A phenylalanine on a helix, flanked by a histidine and two lysines, marked this site on a Leuconostoc toxin of the PemK/MazF family, from a type II toxin-antitoxin system. The binder was a nanobody, numbered here sequentially along its chain. Every structure and binding effect that follows came from computation, and none from measurement.

The target sequence: MRDEQVPEMKIYTVDIPYEDIPGSKYRPALVIGMRNGYINVLKITKEHDEKSKAIQDIYYKIEEWQEAGLKVQSYVDCHRTYNVSQDYILRNQPKGELTSKDKTKLFAFVHKLLKAGKIK

The starting nanobody: EVQLVESGGGLVQAGGSLRLSCAASGSIFRFAPVGWYRQAPGKQRVVVASITSDGSTEYSNSVKGRFTISRDNAKNTVYLQMNSLKPEDTAVYYCWLGRLLQPAYWGQGTQVTVSS

Predicted starting complex, target first:
Amino acid sequence: MRDEQVPEMKIYTVDIPYEDIPGSKYRPALVIGMRNGYINVLKITKEHDEKSKAIQDIYYKIEEWQEAGLKVQSYVDCHRTYNVSQDYILRNQPKGELTSKDKTKLFAFVHKLLKAGKIK
Amino acid sequence: EVQLVESGGGLVQAGGSLRLSCAASGSIFRFAPVGWYRQAPGKQRVVVASITSDGSTEYSNSVKGRFTISRDNAKNTVYLQMNSLKPEDTAVYYCWLGRLLQPAYWGQGTQVTVSS
């Protein structure tokens, strides 16, 4: 996949490893770019209220999740990125895409977190 | 992916004006912060000005009151109006476009030379 073909800001259903235990789960993820031959994504999750305050502060609450193709109130987990194969993205269709409102707010949210040193 | 192309640089006398433009390809421009850095000969690349998607601006102290950053989201373009130019403003000017947890996109740069 050439850099200009990366489906930036599209949402795919992808296999994302668990952070603390073995295994993985298919879940929505937001494409944010390509690096070192891999498509980079942010995890989208419905599991917000059970997290610590520190974790909740780095979850972006999607306001127009239905319009984005999500089935329930969902959050963009902004604390780390995950790698997805290019072949997987090429062979699959996006689940959806964030609305313009949520794209604008997500960029502002991430910028604020970076300035505050809460994410890298 | 996004490409950034700067234009509008050149040679100008001190006290003069130039307007730099930077056109971005792709679909993320209108959501992302965008701005300008410059690099003078033998110096590190330093911030000049930035503008968020909602129009909030920041300027380095050396250019406040003389330079104005603006953006046109319909044209995927950011501008830098440079007035009251000084020889100290001589540099290669680079535009940049912010990303989500990724290195910024950078242009190739445009030379601005201010003669005394």

At the outset, the binder's CDR1 lay against the target's Phe107, while CDR3 reached across the neighbouring strands and loops. Each edit was made on the incumbent, the best design so far.

## Design 1: R99N

R99N, in CDR3, was predicted to bind more loosely than the incumbent. Arg99 had only grazed the target, near Glu8 and Ile32, and asparagine did little more. The binder's Gln102 also left the target's Ile32 and Asn40. Losing a long, positive side chain near a glutamate may have mattered.

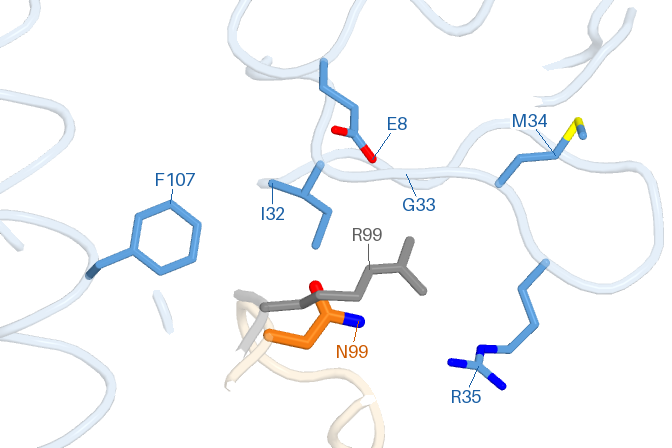
R99N near the target's Glu8, Ile32 and Phe107, with the old side chain gray, the new one orange and target residues blue. Throughout, dashed lines are the polar contacts of just the one model drawn; the text counts only contacts that most of the models share.

## Design 2: Y105N

With Y105N, in CDR3, the binder ranked above the incumbent in predicted binding. Tyr105 had hydrogen-bonded to the target's Glu8, whereas asparagine made no lasting contact. Elsewhere, the binder's Arg30 lost its hydrogen bond to Ser100, but its Arg99 gained one to the target's Ile32 backbone, and its Pro33 met His111. Removing the ring perhaps let the loops settle. Y105N was carried forward.

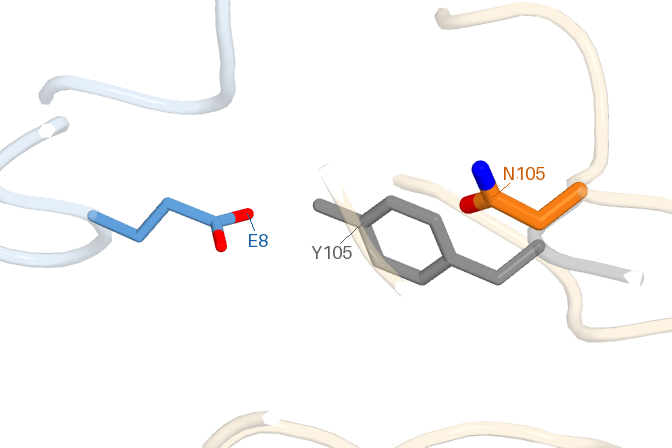
Y105N beside the target's Glu8.

## Design 3: S53T

S53T, in CDR2, was predicted to bind more weakly than the incumbent. Serine and threonine both merely brushed the target's Thr104, but the binder's Pro33 lost contact with His111. The added methyl group may have nudged the neighbouring loop.

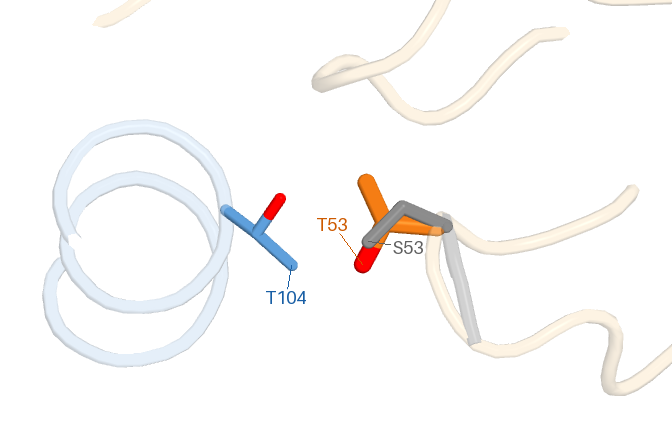
S53T beside the target's Thr104.

## Design 4: R99P

R99P looked like a far worse binder in the prediction. In the incumbent, Arg99 formed a salt bridge with the target's Glu8 as well as its bond to Ile32. With proline, the complex could not be placed reliably. Proline offers neither charge nor hydrogen-bond donor, and it may also have distorted CDR3.

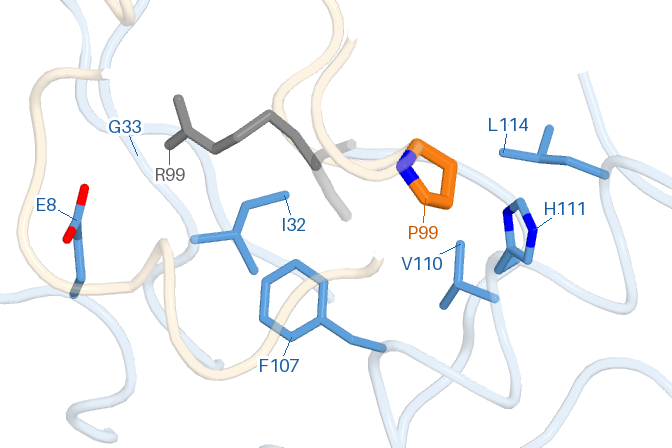
R99P with the target's Glu8, Ile32 and Phe107.

## Design 5: L101W

L101W, in CDR3, was expected to lose a great deal of affinity. Leu101 had nestled among the target's Leu42, Cys78, Val110 and Ile119. Tryptophan left Cys78 and Val110 and reached Ile32, Thr81 and Lys120. New hydrogen bonds appeared, but the binder's Arg99 lost its bond to Ile32, suggesting that the bulky ring displaced the loop.

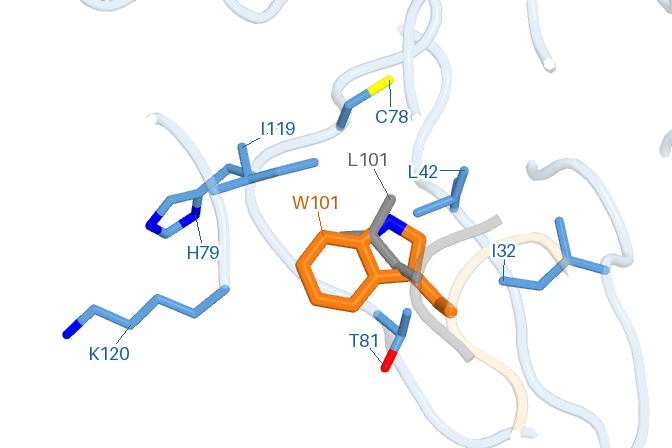
L101W among the target's Leu42, Cys78, Ile119 and Lys120.

## Design 6: L101Q

L101Q was modelled as binding on a par with the incumbent. Glutamine kept leucine's contacts with the target's Leu42 and Ile119, lost Val110, and hydrogen-bonded to the Cys78 backbone. That bond plausibly offset the lost packing, so the incumbent stayed.

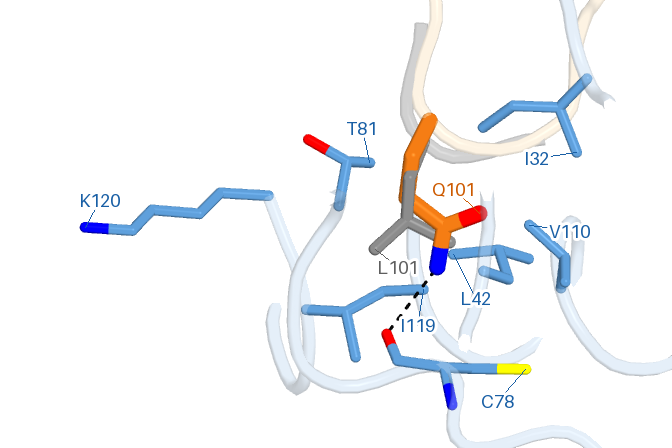
L101Q among the target's Leu42, Cys78, Val110 and Ile119.

## Design 7: P103L

With P103L, in CDR3, the binder was predicted to rank below the incumbent. Leucine rested on the target's Arg35 as proline had. Despite new contacts elsewhere, the binder's Leu101 left Cys78, and its Gln102 left Ile32 and Asn40. The cost seemed to lie in those disturbed neighbours.

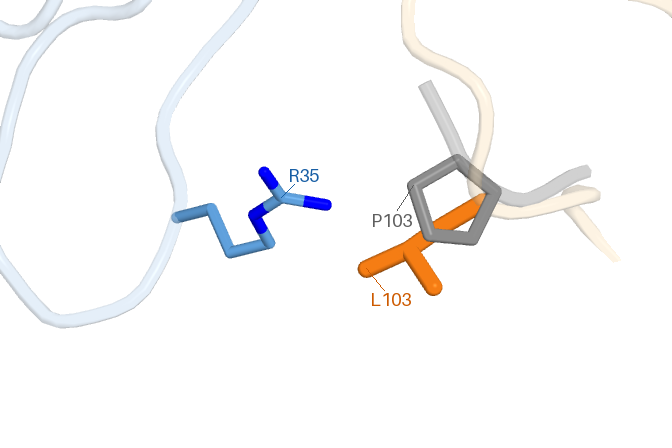
P103L beside the target's Arg35.

## Design 8: F31L

Set against the incumbent, F31L in CDR1 had weaker computed binding. Phe31 had spanned the target's Ser100, Lys103, Thr104 and Phe107, and leucine no longer reached Ser100. A broad aromatic ring probably covered this helix face better.

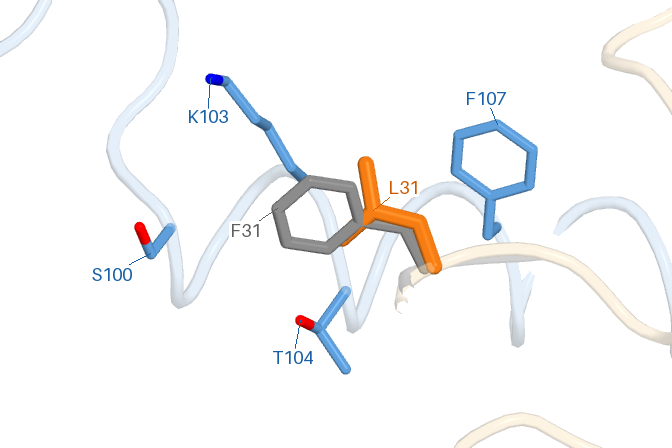
F31L against the target's Ser100, Lys103, Thr104 and Phe107.

## Design 9: F31E

F31E looked like a worse binder in the model. Glutamate gained a hydrogen bond to the target's Ser100 and still touched Lys103 and Phe107, but lost Thr104. The binder's Arg99 also released Ile32 as other contacts shifted. A polar bond apparently could not replace the ring.

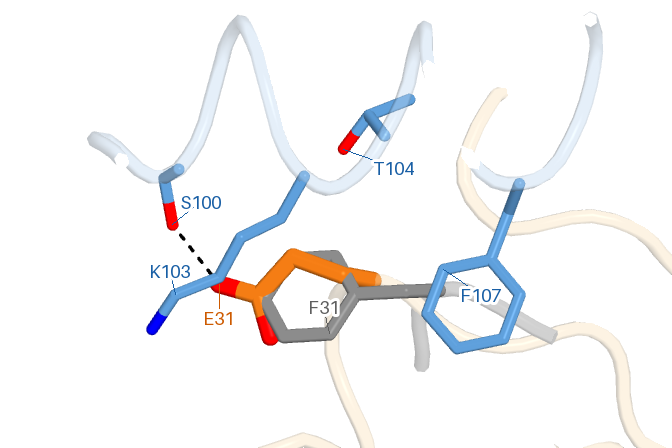
F31E against the target's Ser100, Lys103, Thr104 and Phe107.

## Design 10: P33V

P33V, in CDR1, was predicted to gain affinity. Valine sat against the target's His111, as proline had, and the binder's Ser53 now settled onto Thr104. Releasing proline's backbone constraint may have improved the fit, though the contacts changed little. P33V joined Y105N in the incumbent.

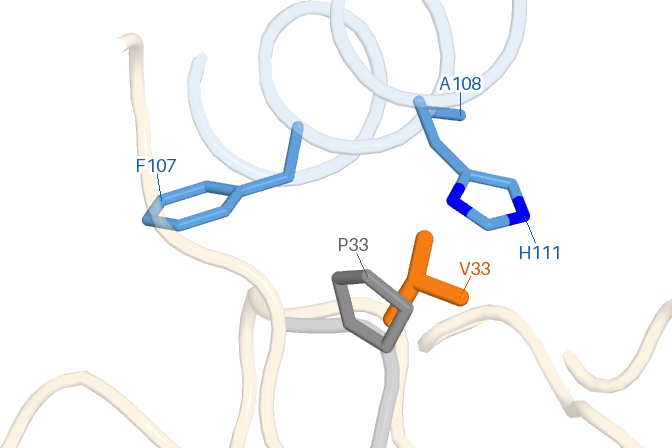
P33V near the target's Phe107, Ala108 and His111.

## Design 11: A32Q

A32Q, in CDR1, was expected to bind far more loosely than the incumbent. Glutamine touched the target's Phe107 just as alanine had, but the binder's Ile28 lost Glu8, its Arg99 lost the Ile32 bond, and its Gln102 lost Asn40. The longer side chain probably wedged the surfaces apart.

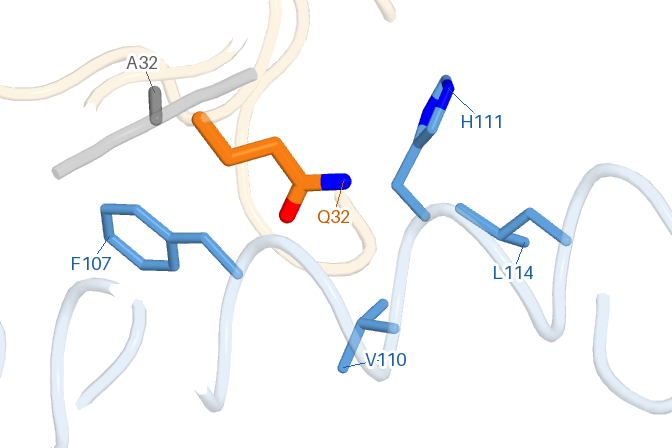
A32Q near the target's Phe107, Val110 and His111.

## Design 12: Q102R

With Q102R, in CDR3, the binder ranked alongside the incumbent in computed binding. Glutamine had lain against the target's Ile32 and Asn40. Arginine kept Ile32 and hydrogen-bonded to Asn40 and the Met34 backbone, but brought positive charge close to the target's Arg35. Bonding and repulsion may have cancelled, and the edit was not kept.

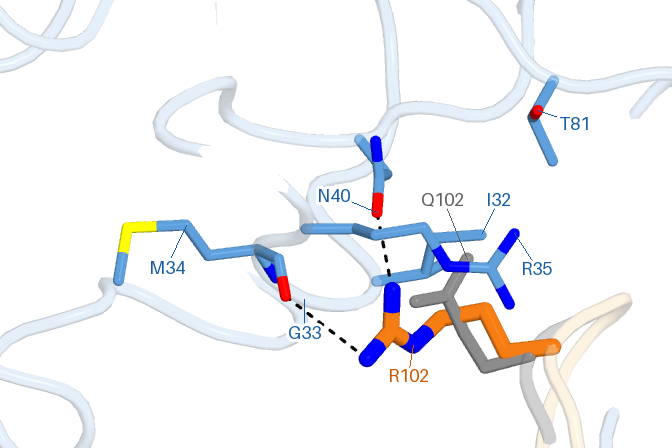
Q102R among the target's Ile32, Met34, Arg35 and Asn40.

## Design 13: A32P

A32P was computed to bind far more weakly than the incumbent. Proline retained alanine's contact with the target's Phe107 and added Glu8, but the whole binder shifted. Its Ile28 left Glu8 and its Phe31 left Ser100, while its Ser50 met Thr104. The rigid ring seemed incompatible with the original seating.

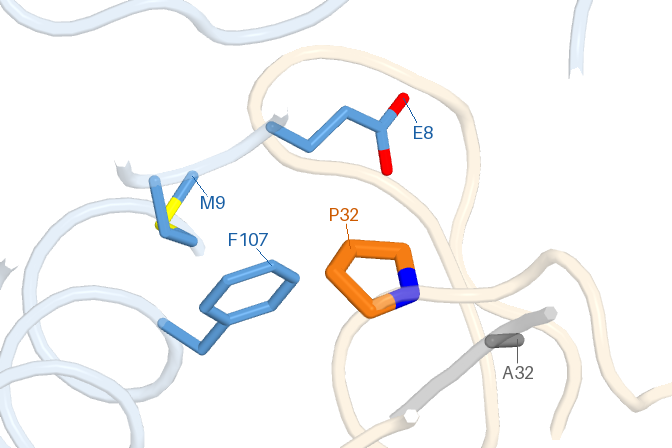
A32P near the target's Glu8, Met9 and Phe107, with the old binder laid onto the new pose.

## Design 14: A32M

A32M looked like a worse binder in the prediction. Methionine, like alanine, contacted only the target's Phe107, so the contacts did not explain the loss. Alongside glutamine and proline, it suggested that there was little room here.

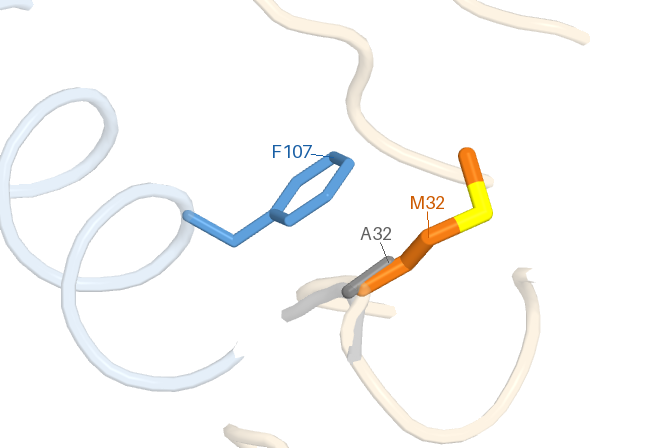
A32M against the target's Phe107.

## Design 15: F31L

F31L, now on the incumbent carrying Val33, was expected to lose a great deal of affinity. Leucine again held the target's Lys103 and Phe107 but missed Ser100. This time the binder's Ser53 also left Thr104, and its Arg99 lost the Ile32 bond. The ring may have helped position the other loops.

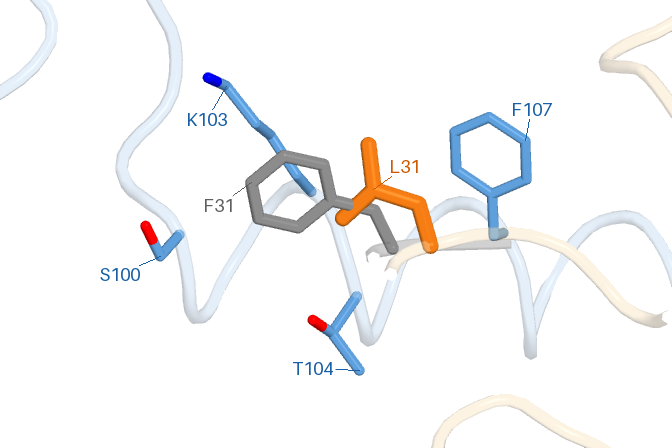
F31L against the target's Ser100, Lys103, Thr104 and Phe107.

## Design 16: S53G

S53G was predicted to bind more tightly than the incumbent. Serine had pressed against the target's Thr104, whereas glycine scarcely touched it, so added contact was not the explanation. Given the earlier threonine result, less bulk or more flexibility may have suited this CDR2 position. S53G was carried forward.

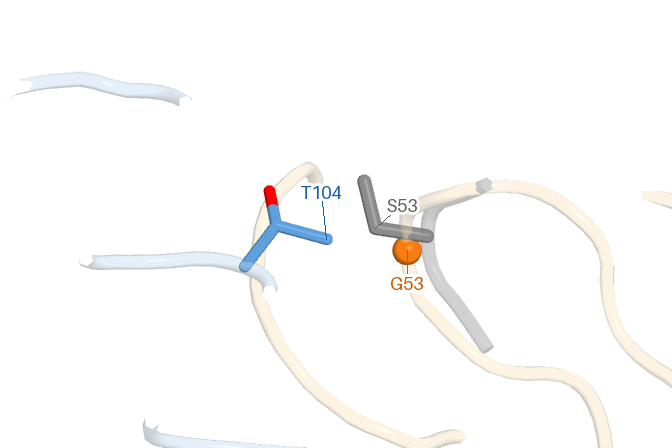
S53G beside the target's Thr104.

## Design 17: E58Y

With E58Y, in CDR2, the binder ranked level with the incumbent in modelled binding. Glu58 had formed a salt bridge with the target's Lys115, which tyrosine only skimmed. The bridge apparently contributed little, as often happens when water competes for the charges. The incumbent stayed.

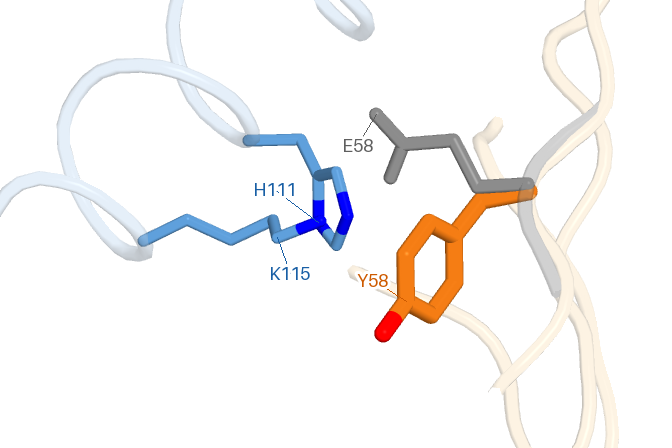
E58Y near the target's His111 and Lys115.

## Design 18: L101K

L101K and the incumbent were predicted to bind about equally. Lysine gave up leucine's packing on the target's Leu42 and Val110, kept Ile119, and hydrogen-bonded to the backbones of Cys78, His79 and Lys120. Like glutamine, it seemed to trade packing for polar bonds, and it was not kept.

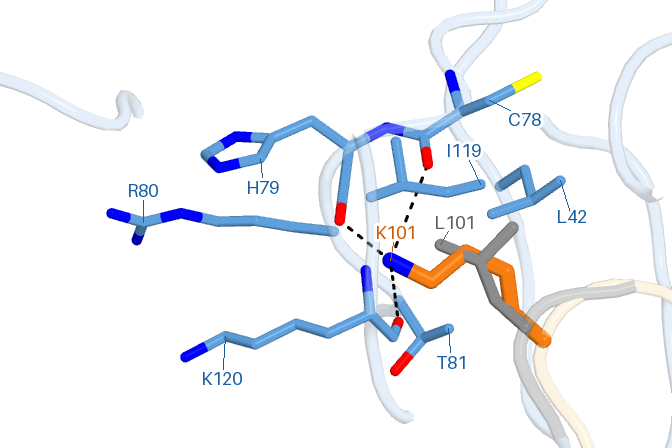
L101K among the target's Cys78, His79, Ile119 and Lys120.

## Design 19: P103N

P103N looked neither better nor worse in the model, leaving the incumbent in place. Asparagine largely gave up proline's contact with the target's Arg35 but, unlike leucine, left the neighbouring contacts intact. Neither that packing nor proline's rigidity seemed essential.

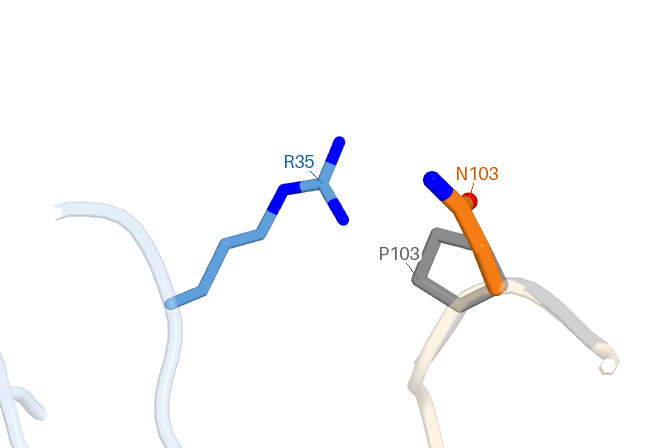
P103N beside the target's Arg35.

## What this target wanted

The best design combined Y105N, P33V and S53G. It was predicted to bind far better than the starting nanobody, with a confidently modelled interface.

The final sequence: EVQLVESGGGLVQAGGSLRLSCAASGSIFRFAVVGWYRQAPGKQRVVVASITGDGSTEYSNSVKGRFTISRDNAKNTVYLQMNSLKPEDTAVYYCWLGRLLQPANWGQGTQVTVSS

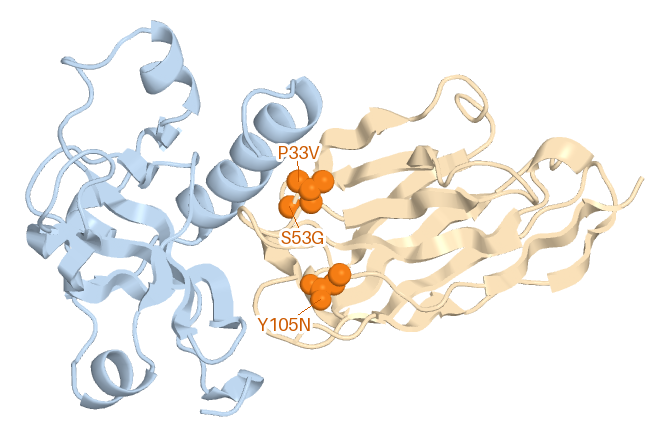
The final complex, with the target pale blue, the binder pale orange and side chains that differ from the start as orange spheres.

Against the target's Phe107 helix, the predictions favored an aromatic ring at binder position 31, a small alanine at 32 and valine at 33 beside His111. They preferred glycine at 53, near Thr104, and asparagine over tyrosine at 105.

In CDR3, they favored Arg99, which engaged the target's Glu8 and Ile32 backbone. The binder's Leu100 lay among Met9, Ile32, Leu106, Phe107 and Val110, a hydrophobic contact that was never varied. Position 101 accepted leucine or a flexible polar side chain able to reach the target's backbone, and positions 58, 102 and 103 allowed some latitude.

The predictions argued against enlarging position 32, removing the ring at 31, replacing Arg99, or placing threonine at 53, tryptophan at 101 or leucine at 103. Above all, they favored side chains that let the loops sit well together, since extra hydrogen bonds alone brought no reliable gain.